Student: The target is a carboxypeptidase regulatory-like domain-containing protein from a Planctomycetota bacterium: MGLTRRLLWRSTPVLLLLTAVGCGAGTSEDLASVAGRVTCGMKPLAGAVVEFQPLERGGSPSSGTTDENGDYELMYSFDAPGAMVGDHVVRIRTARTDFDDQGNEIQLEERVPAEFNARSTLRRTVEPGDNRFDFDLPLPVD

The starting design is a 93-residue minibinder: DEAAEREVIRFIAYLLPRTGDPEYRRAVLEGRLDDPEVLARFKRDALRASKADRRIRYGLDQFARDPELFYRVARRHPERIARELERLLAALQ

Predicted structure:
Amino acid sequence: MGLTRRLLWRSTPVLLLLTAVGCGAGTSEDLASVAGRVTCGMKPLAGAVVEFQPLERGGSPSSGTTDENGDYELMYSFDAPGAMVGDHVVRIRTARTDFDDQGNEIQLEERVPAEFNARSTLRRTVEPGDNRFDFDLPLPVD
Amino acid sequence: DEAAEREVIRFIAYLLPRTGDPEYRRAVLEGRLDDPEVLARFKRDALRASKADRRIRYGLDQFARDPELFYRVARRHPERIARELERLLAALQ
């Protein structure tokens, strides 16, 4: 049995991995990766702020702004991507102050119905590991 | 408060290597972020870099919410920004 190439995968000791996981488990600072895409009528919704606010008392929100493809990734802080593990209320809005190519302030108008921001009932549960949540918002009606 | 100032310092220092203008970098490290010409370059460069970097997008969103914090930090703590910049440049090796 000459399986010499398979031995090139010198695995780190499993014990080290188990101890590292065990030491970090169970803290409220545990963050998980959250990314996704926002569309409106199946078209990318660029420049939308996606906010995940934990339902647990005292939890800090995470947010991300969609790019030109409608893709977002949440940041918990400048140094920490992701969001707290657990249940969240999701709010999506486009109203905000931003800047043009010359650095002038511009006021972006709200293009998202209030049921997806001020009156949001969107709920998502962030699990340990990598999470993906896509949102397809309806076109304005009525 | 101190956590918020630390994040501002890290964002400003993170953005500086992504600009190519030595006079702008010098002005920021001298605490002159609120100089109108310096500020216009800061916003333009941050906006441009934010299209490919989610940390810069996040930092720019925080700036838009509270610009005065950024001016105050840059004015009061330029040496902390310089130290963080040195730390970031060393880590690129």

Where do they meet?

Tutor: Binder helices 1 and 4 surround the target's loop residue F78, next to D79. Helix 4 also crosses target strands at T65, E73 and D98, and joins helix 3 around the target's F99. All structures and effects here come from computation, not from experiment.

Student: The first step is R10→V with F11→L, in helix 1. Both original residues touch the target's F78, and R10 forms a salt bridge with its D79. What happens?

Tutor: The pair is predicted to be very damaging. Both new residues still touch F78, but the bridge is gone. Losing either the charge or the aromatic ring could be responsible.

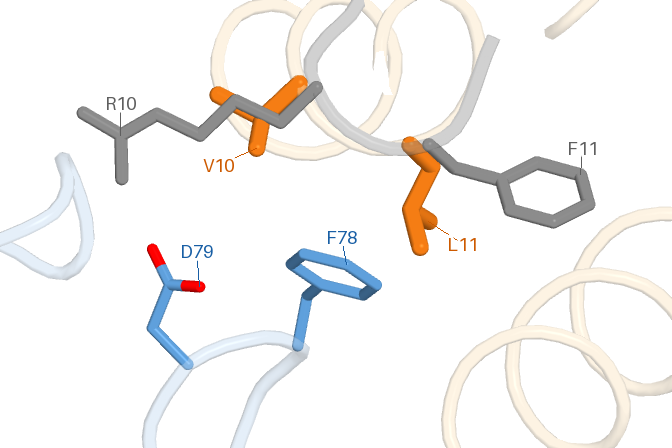
R10→V and F11→L by target F78 and D79, with old side chains gray, new ones orange and target residues blue. Here and below, any dashes link polar atoms that lie close in one sampled model; the text follows the consensus of the predictions, so the two can differ.

Student: What about E7→N with R55→P? E7 in helix 1 touches target S77, R55 in helix 4 pairs with target D79, and both hydrogen-bond to F78's backbone.

Tutor: That ranks lower than the parent sequence, our best so far. The binder shifts, and N7 keeps its hydrogen bond while P55 merely rests against F78. Proline lacks arginine's polar groups and may also disturb the helix.

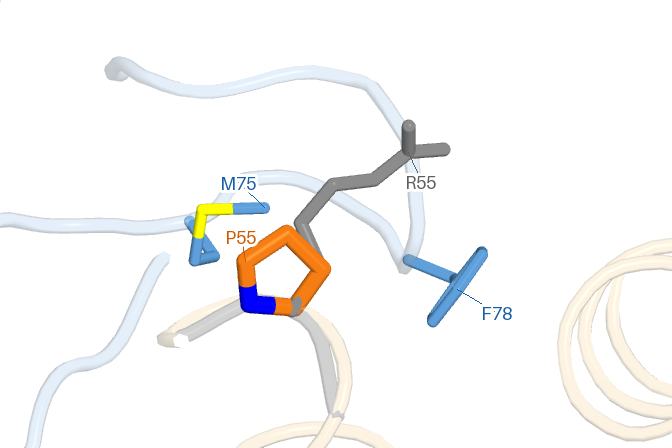
R55→P with target M75 and F78.

Student: And R57→Y with L60→Y, in helix 4? R57 touches the target's T65 and bridges to its D98, near its R96. L60 lies against target F99.

Tutor: Predicted binding is much weaker. Y60 hydrogen-bonds to D98 and the F99 backbone, but the salt bridge disappears and binder A64 leaves F99. The new bonds apparently cannot compensate.

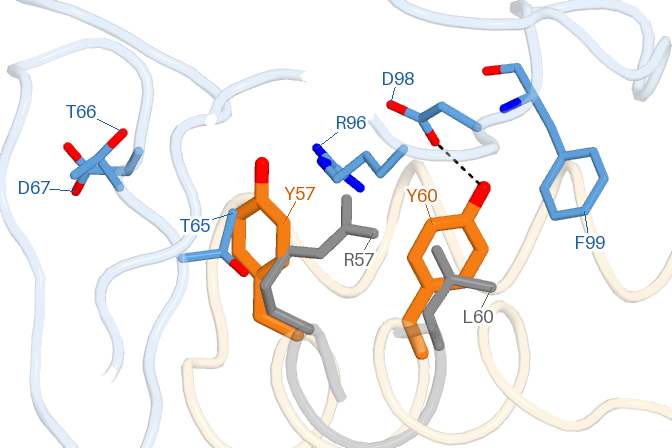
R57→Y and L60→Y with target T65, D98 and F99.

Student: In the same helix, Y58 contacts target M75, S77 and F78, while F63 contacts target F99. How does Y58→R with F63→Y fare?

Tutor: It is expected to reduce affinity greatly. Y63 stays on F99, and R58 bonds to the target's Y76 backbone but leaves S77. Binder R55 loses its hydrogen bond and salt bridge, so Y58's ring may help organize this patch.

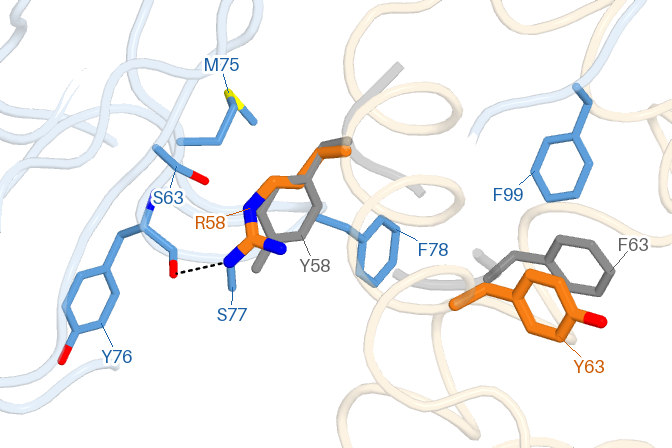
Y58→R and F63→Y with target M75, Y76, F78 and F99.

Student: Next is K43→A with R44→S, in helix 3. K43 touches target F99 and G103, bonding to the latter's backbone. R44 only grazes target D101.

Tutor: This is predicted to be advantageous, and it becomes the parent sequence. A43 retains the F99 contact, and S44 hydrogen-bonds to D101's backbone. Short side chains may fit this loop better, though either substitution could supply the gain.

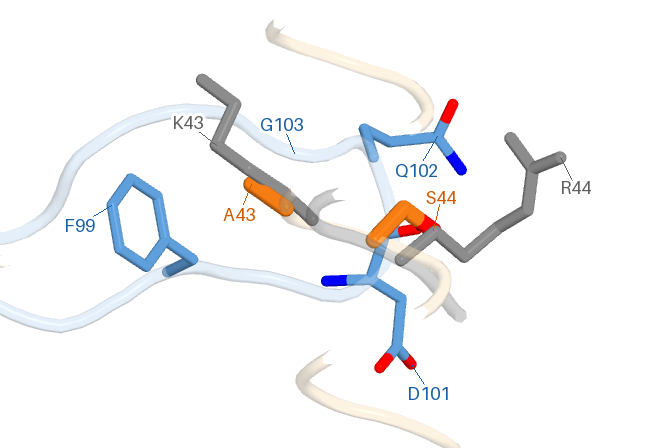
K43→A and R44→S with target F99, D101 and G103.

Student: What of R57→P with D61→E? R57 pairs with target D98, and D61, a helical turn along, hydrogen-bonds to target T65.

Tutor: The variant ranks far lower. E61 finds a salt bridge with target R93, but P57 has no stable contact, and binder residues 43, 44 and 47 lose contacts too. A proline inside helix 4 plausibly distorts the binding face.

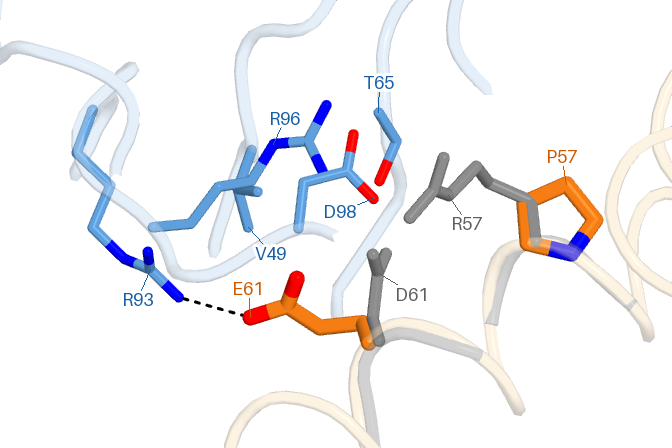
R57→P and D61→E with target T65, R93 and D98.

Student: Then R54→H with R55→L? In helix 4, R54 bridges to target D67 and E73, and R55 to target D79.

Tutor: Together they are predicted to be very harmful. The binder cannot be placed reliably, so its new contacts are unknown. Removing two positive charges facing an acidic surface is a likely cause.

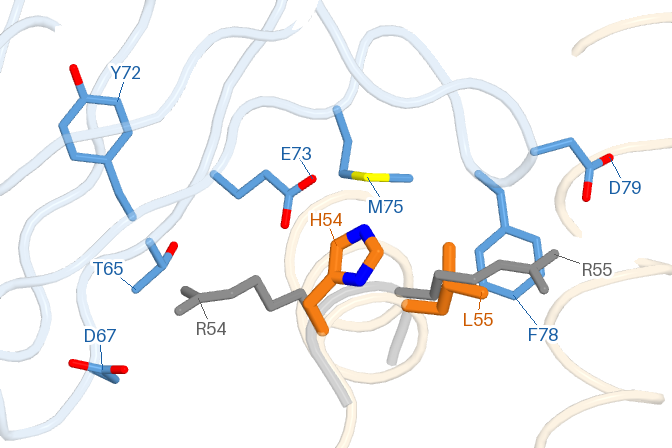
R54→H and R55→L, overlaid on the earlier pose, with target D67, E73 and D79.

Student: How about R55→H with R57→Y, replacing the partners of target D79 and D98?

Tutor: Predicted binding is far weaker. The binder moves, with H55 touching target F78 and D79, and Y57 meeting target R5 and W9. Neither forms a salt bridge, suggesting that the arginines help set the orientation.

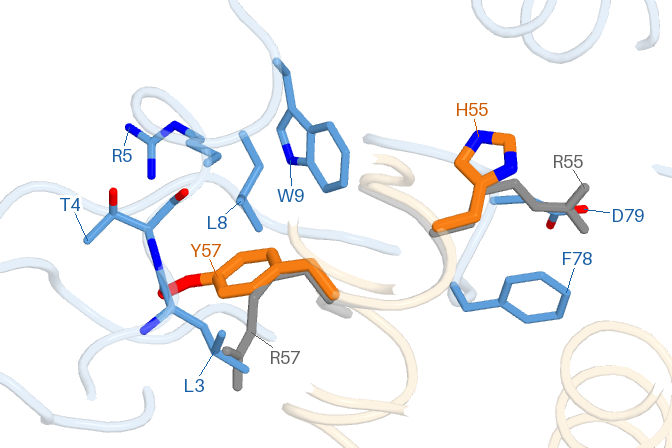
R55→H and R57→Y with target R5, W9, F78 and D79.

Student: Now V8→A with L47→A. V8 in helix 1 has no lasting target contact, and L47 in helix 3 touches target D100.

Tutor: This step is expected to enhance affinity, and both substitutions carry forward. A47 settles against target F99, binder S44 reaches target Q102, and binder R48 bonds to target D101's backbone. Less bulk at 47 may let the loop nestle closer, though A8 could contribute.

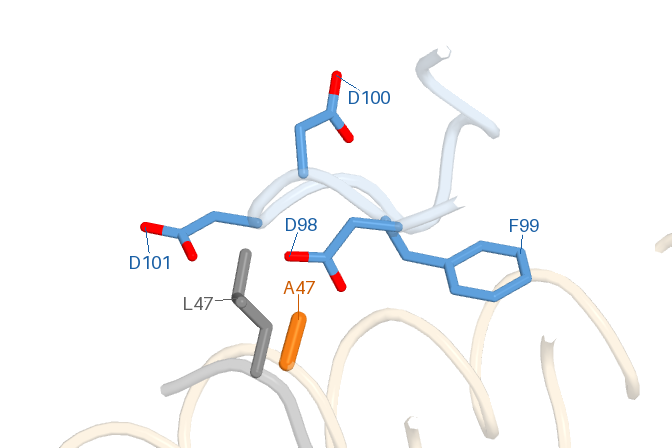
L47→A with target F99, D100 and D101.

Student: What about A40→T with R57→N? A40 in helix 3 brushes target Q102 and G103, while R57 still pairs with target D98.

Tutor: It ranks lower. T40 remains peripheral, N57 hardly reaches target T65, and binder D61 loses its bond to T65. Asparagine probably lacks the length and charge to engage D98.

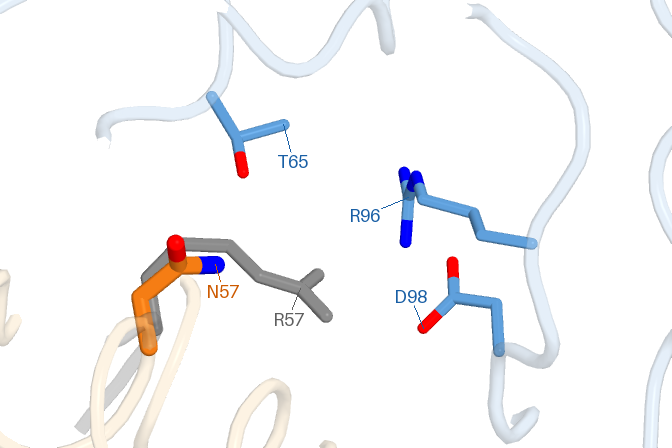
R57→N with target T65, R96 and D98.

Student: And F11→L with F63→V? Those rings rest on the target's F78 and F99, respectively.

Tutor: A large reduction in affinity is expected. The binder repositions, leaving L11 skimming F78 and V63 without a steady partner. Smaller aliphatic groups seem unable to replace the broad contact between rings.

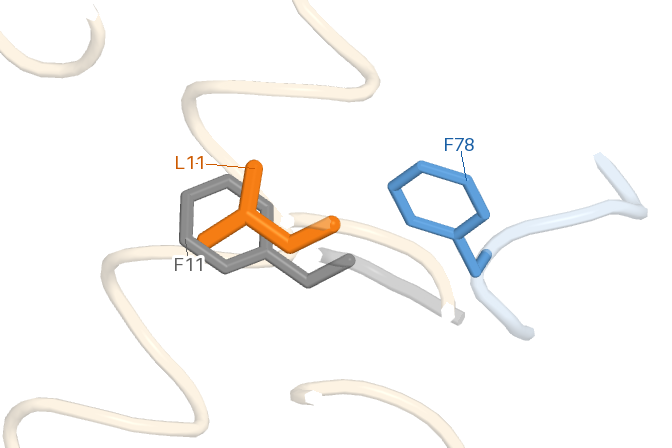
F11→L with target F78.

Student: What does F11→D with R54→A do? F11 touches target F78, and R54 bridges to target E73.

Tutor: It is predicted to be highly damaging. In a shifted pose, both new residues touch those same partners, but the E73 bridge is lost, as is binder R55's bridge to target D79. A carboxylate against F78's nonpolar ring is probably costly too.

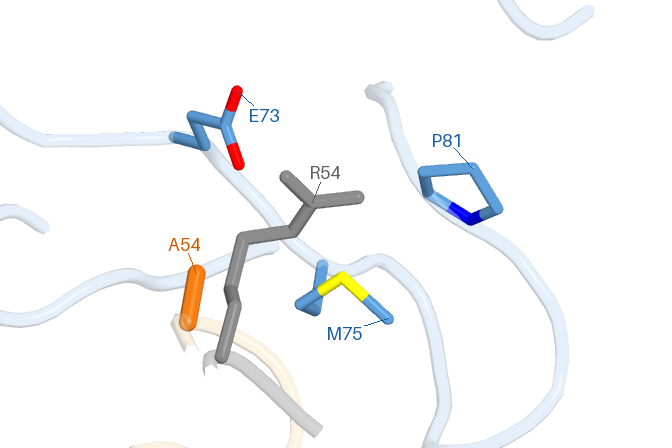
R54→A with target E73, M75 and P81.

Student: Next is E7→D with T19→G, in helix 1. E7 touches target S77 and bonds to F78's backbone, close to the likewise negative D79. T19 makes no regular target contact.

Tutor: The pair is predicted to be helpful and joins the parent sequence. D7 keeps the packing and hydrogen bond, and its shorter reach may ease repulsion from D79. Binder R54 trades its bridge to target E73 for a bond to target D71's backbone. G19 has no steady contact, and its share is unknown.

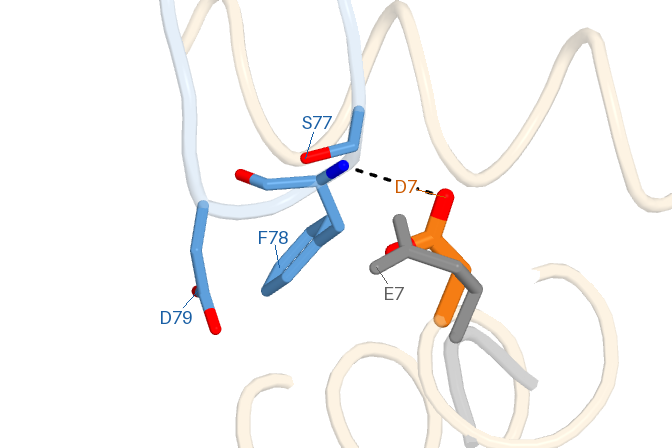
E7→D with target S77, F78 and D79.

Student: How does S44→H with R55→V fare? S44 bonds to the target's D101 backbone and touches its Q102, while R55 now just lies against target F78.

Tutor: It ranks much lower. H44 keeps the backbone bond and V55 still touches F78, but binder R48 loses its bond to D101, and binder R54 switches its bridge from target D67 to E73. Crowding at 44, lost charge at 55 or valine's poor helix propensity could each matter.

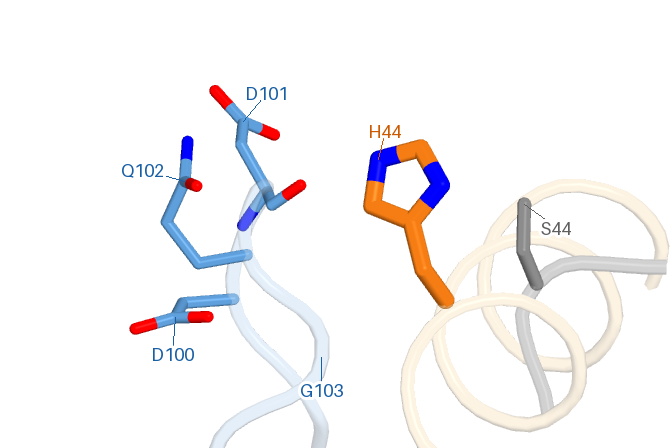
S44→H with target D101 and Q102.

Student: And F11→Y with A47→T? F11 sits against target F78, and A47 against target F99.

Tutor: Predicted binding is weaker. Y11 stays on F78, while T47 meets target D100 instead of F99, as leucine does. That fits a preference for a tiny residue at 47, although tyrosine's hydroxyl may also cost something.

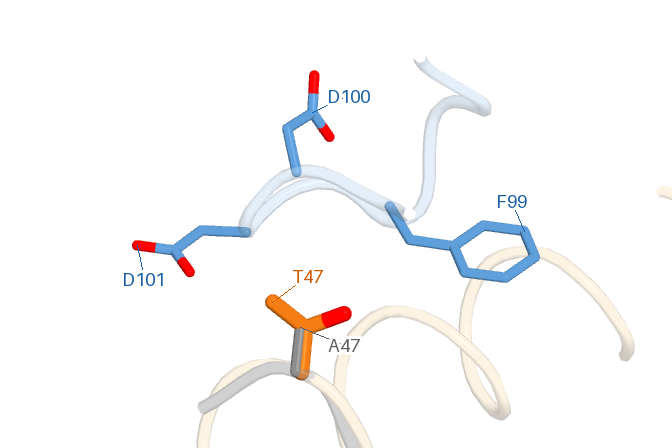
A47→T with target F99, D100 and D101.

Student: What about Y58→Q with D61→E? Y58 covers target M75, S77 and F78 and bonds to Y76's backbone. D61 bonds to target T65 and bridges to target R96.

Tutor: This is predicted to be severely harmful. Q58 bonds to target S63 but retains only M75 of the old partners, and E61 keeps R96 but loses T65. Both tyrosine's broad ring and aspartate's shorter reach may matter.

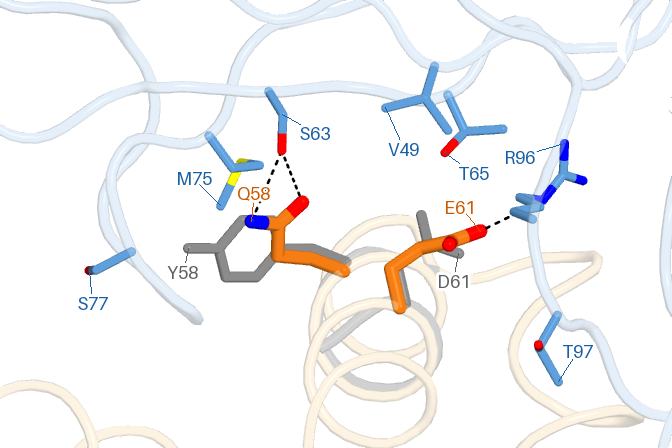
Y58→Q and D61→E with target S63, T65, M75 and R96.

Student: Which design comes out best overall?

Tutor: The one carrying E7→D, V8→A, T19→G, K43→A, R44→S and L47→A. It ranks far higher than the start, with a confidently predicted interface: DEAAERDAIRFIAYLLPRGGDPEYRRAVLEGRLDDPEVLARFASDAARASKADRRIRYGLDQFARDPELFYRVARRHPERIARELERLLAALQ

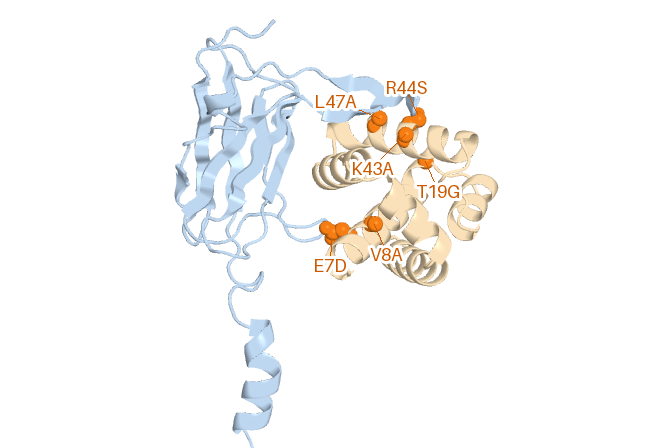
The final complex, with the target pale blue, the binder pale orange and side chains that differ from the start as orange spheres.

Student: So what does this target want from a binder?

Tutor: The predictions favor enclosing its two phenylalanines: F78 with the binder's aromatic F11, Y14 and Y58, and F99 with the nonpolar A43, A47, L60 and F63. Around them, they favor arginines at binder positions 10, 54, 55 and 57, facing the target's acidic D67, E73, D79 and D98. Short acids suit positions 7 and 61, with D7 bonding to the target's F78 backbone and D61 engaging its T65 and R96. Small residues at 43, 44 and 47 appear to accommodate the target's D101 loop, whose backbone bonds to binder S44 and R48.

Because the substitutions come in pairs, these individual roles are inferences. Still, the predictions argue against replacing those four arginines, shrinking the rings at 11, 58 and 63, adding bulk at 44 or 47, or putting proline in helix 4.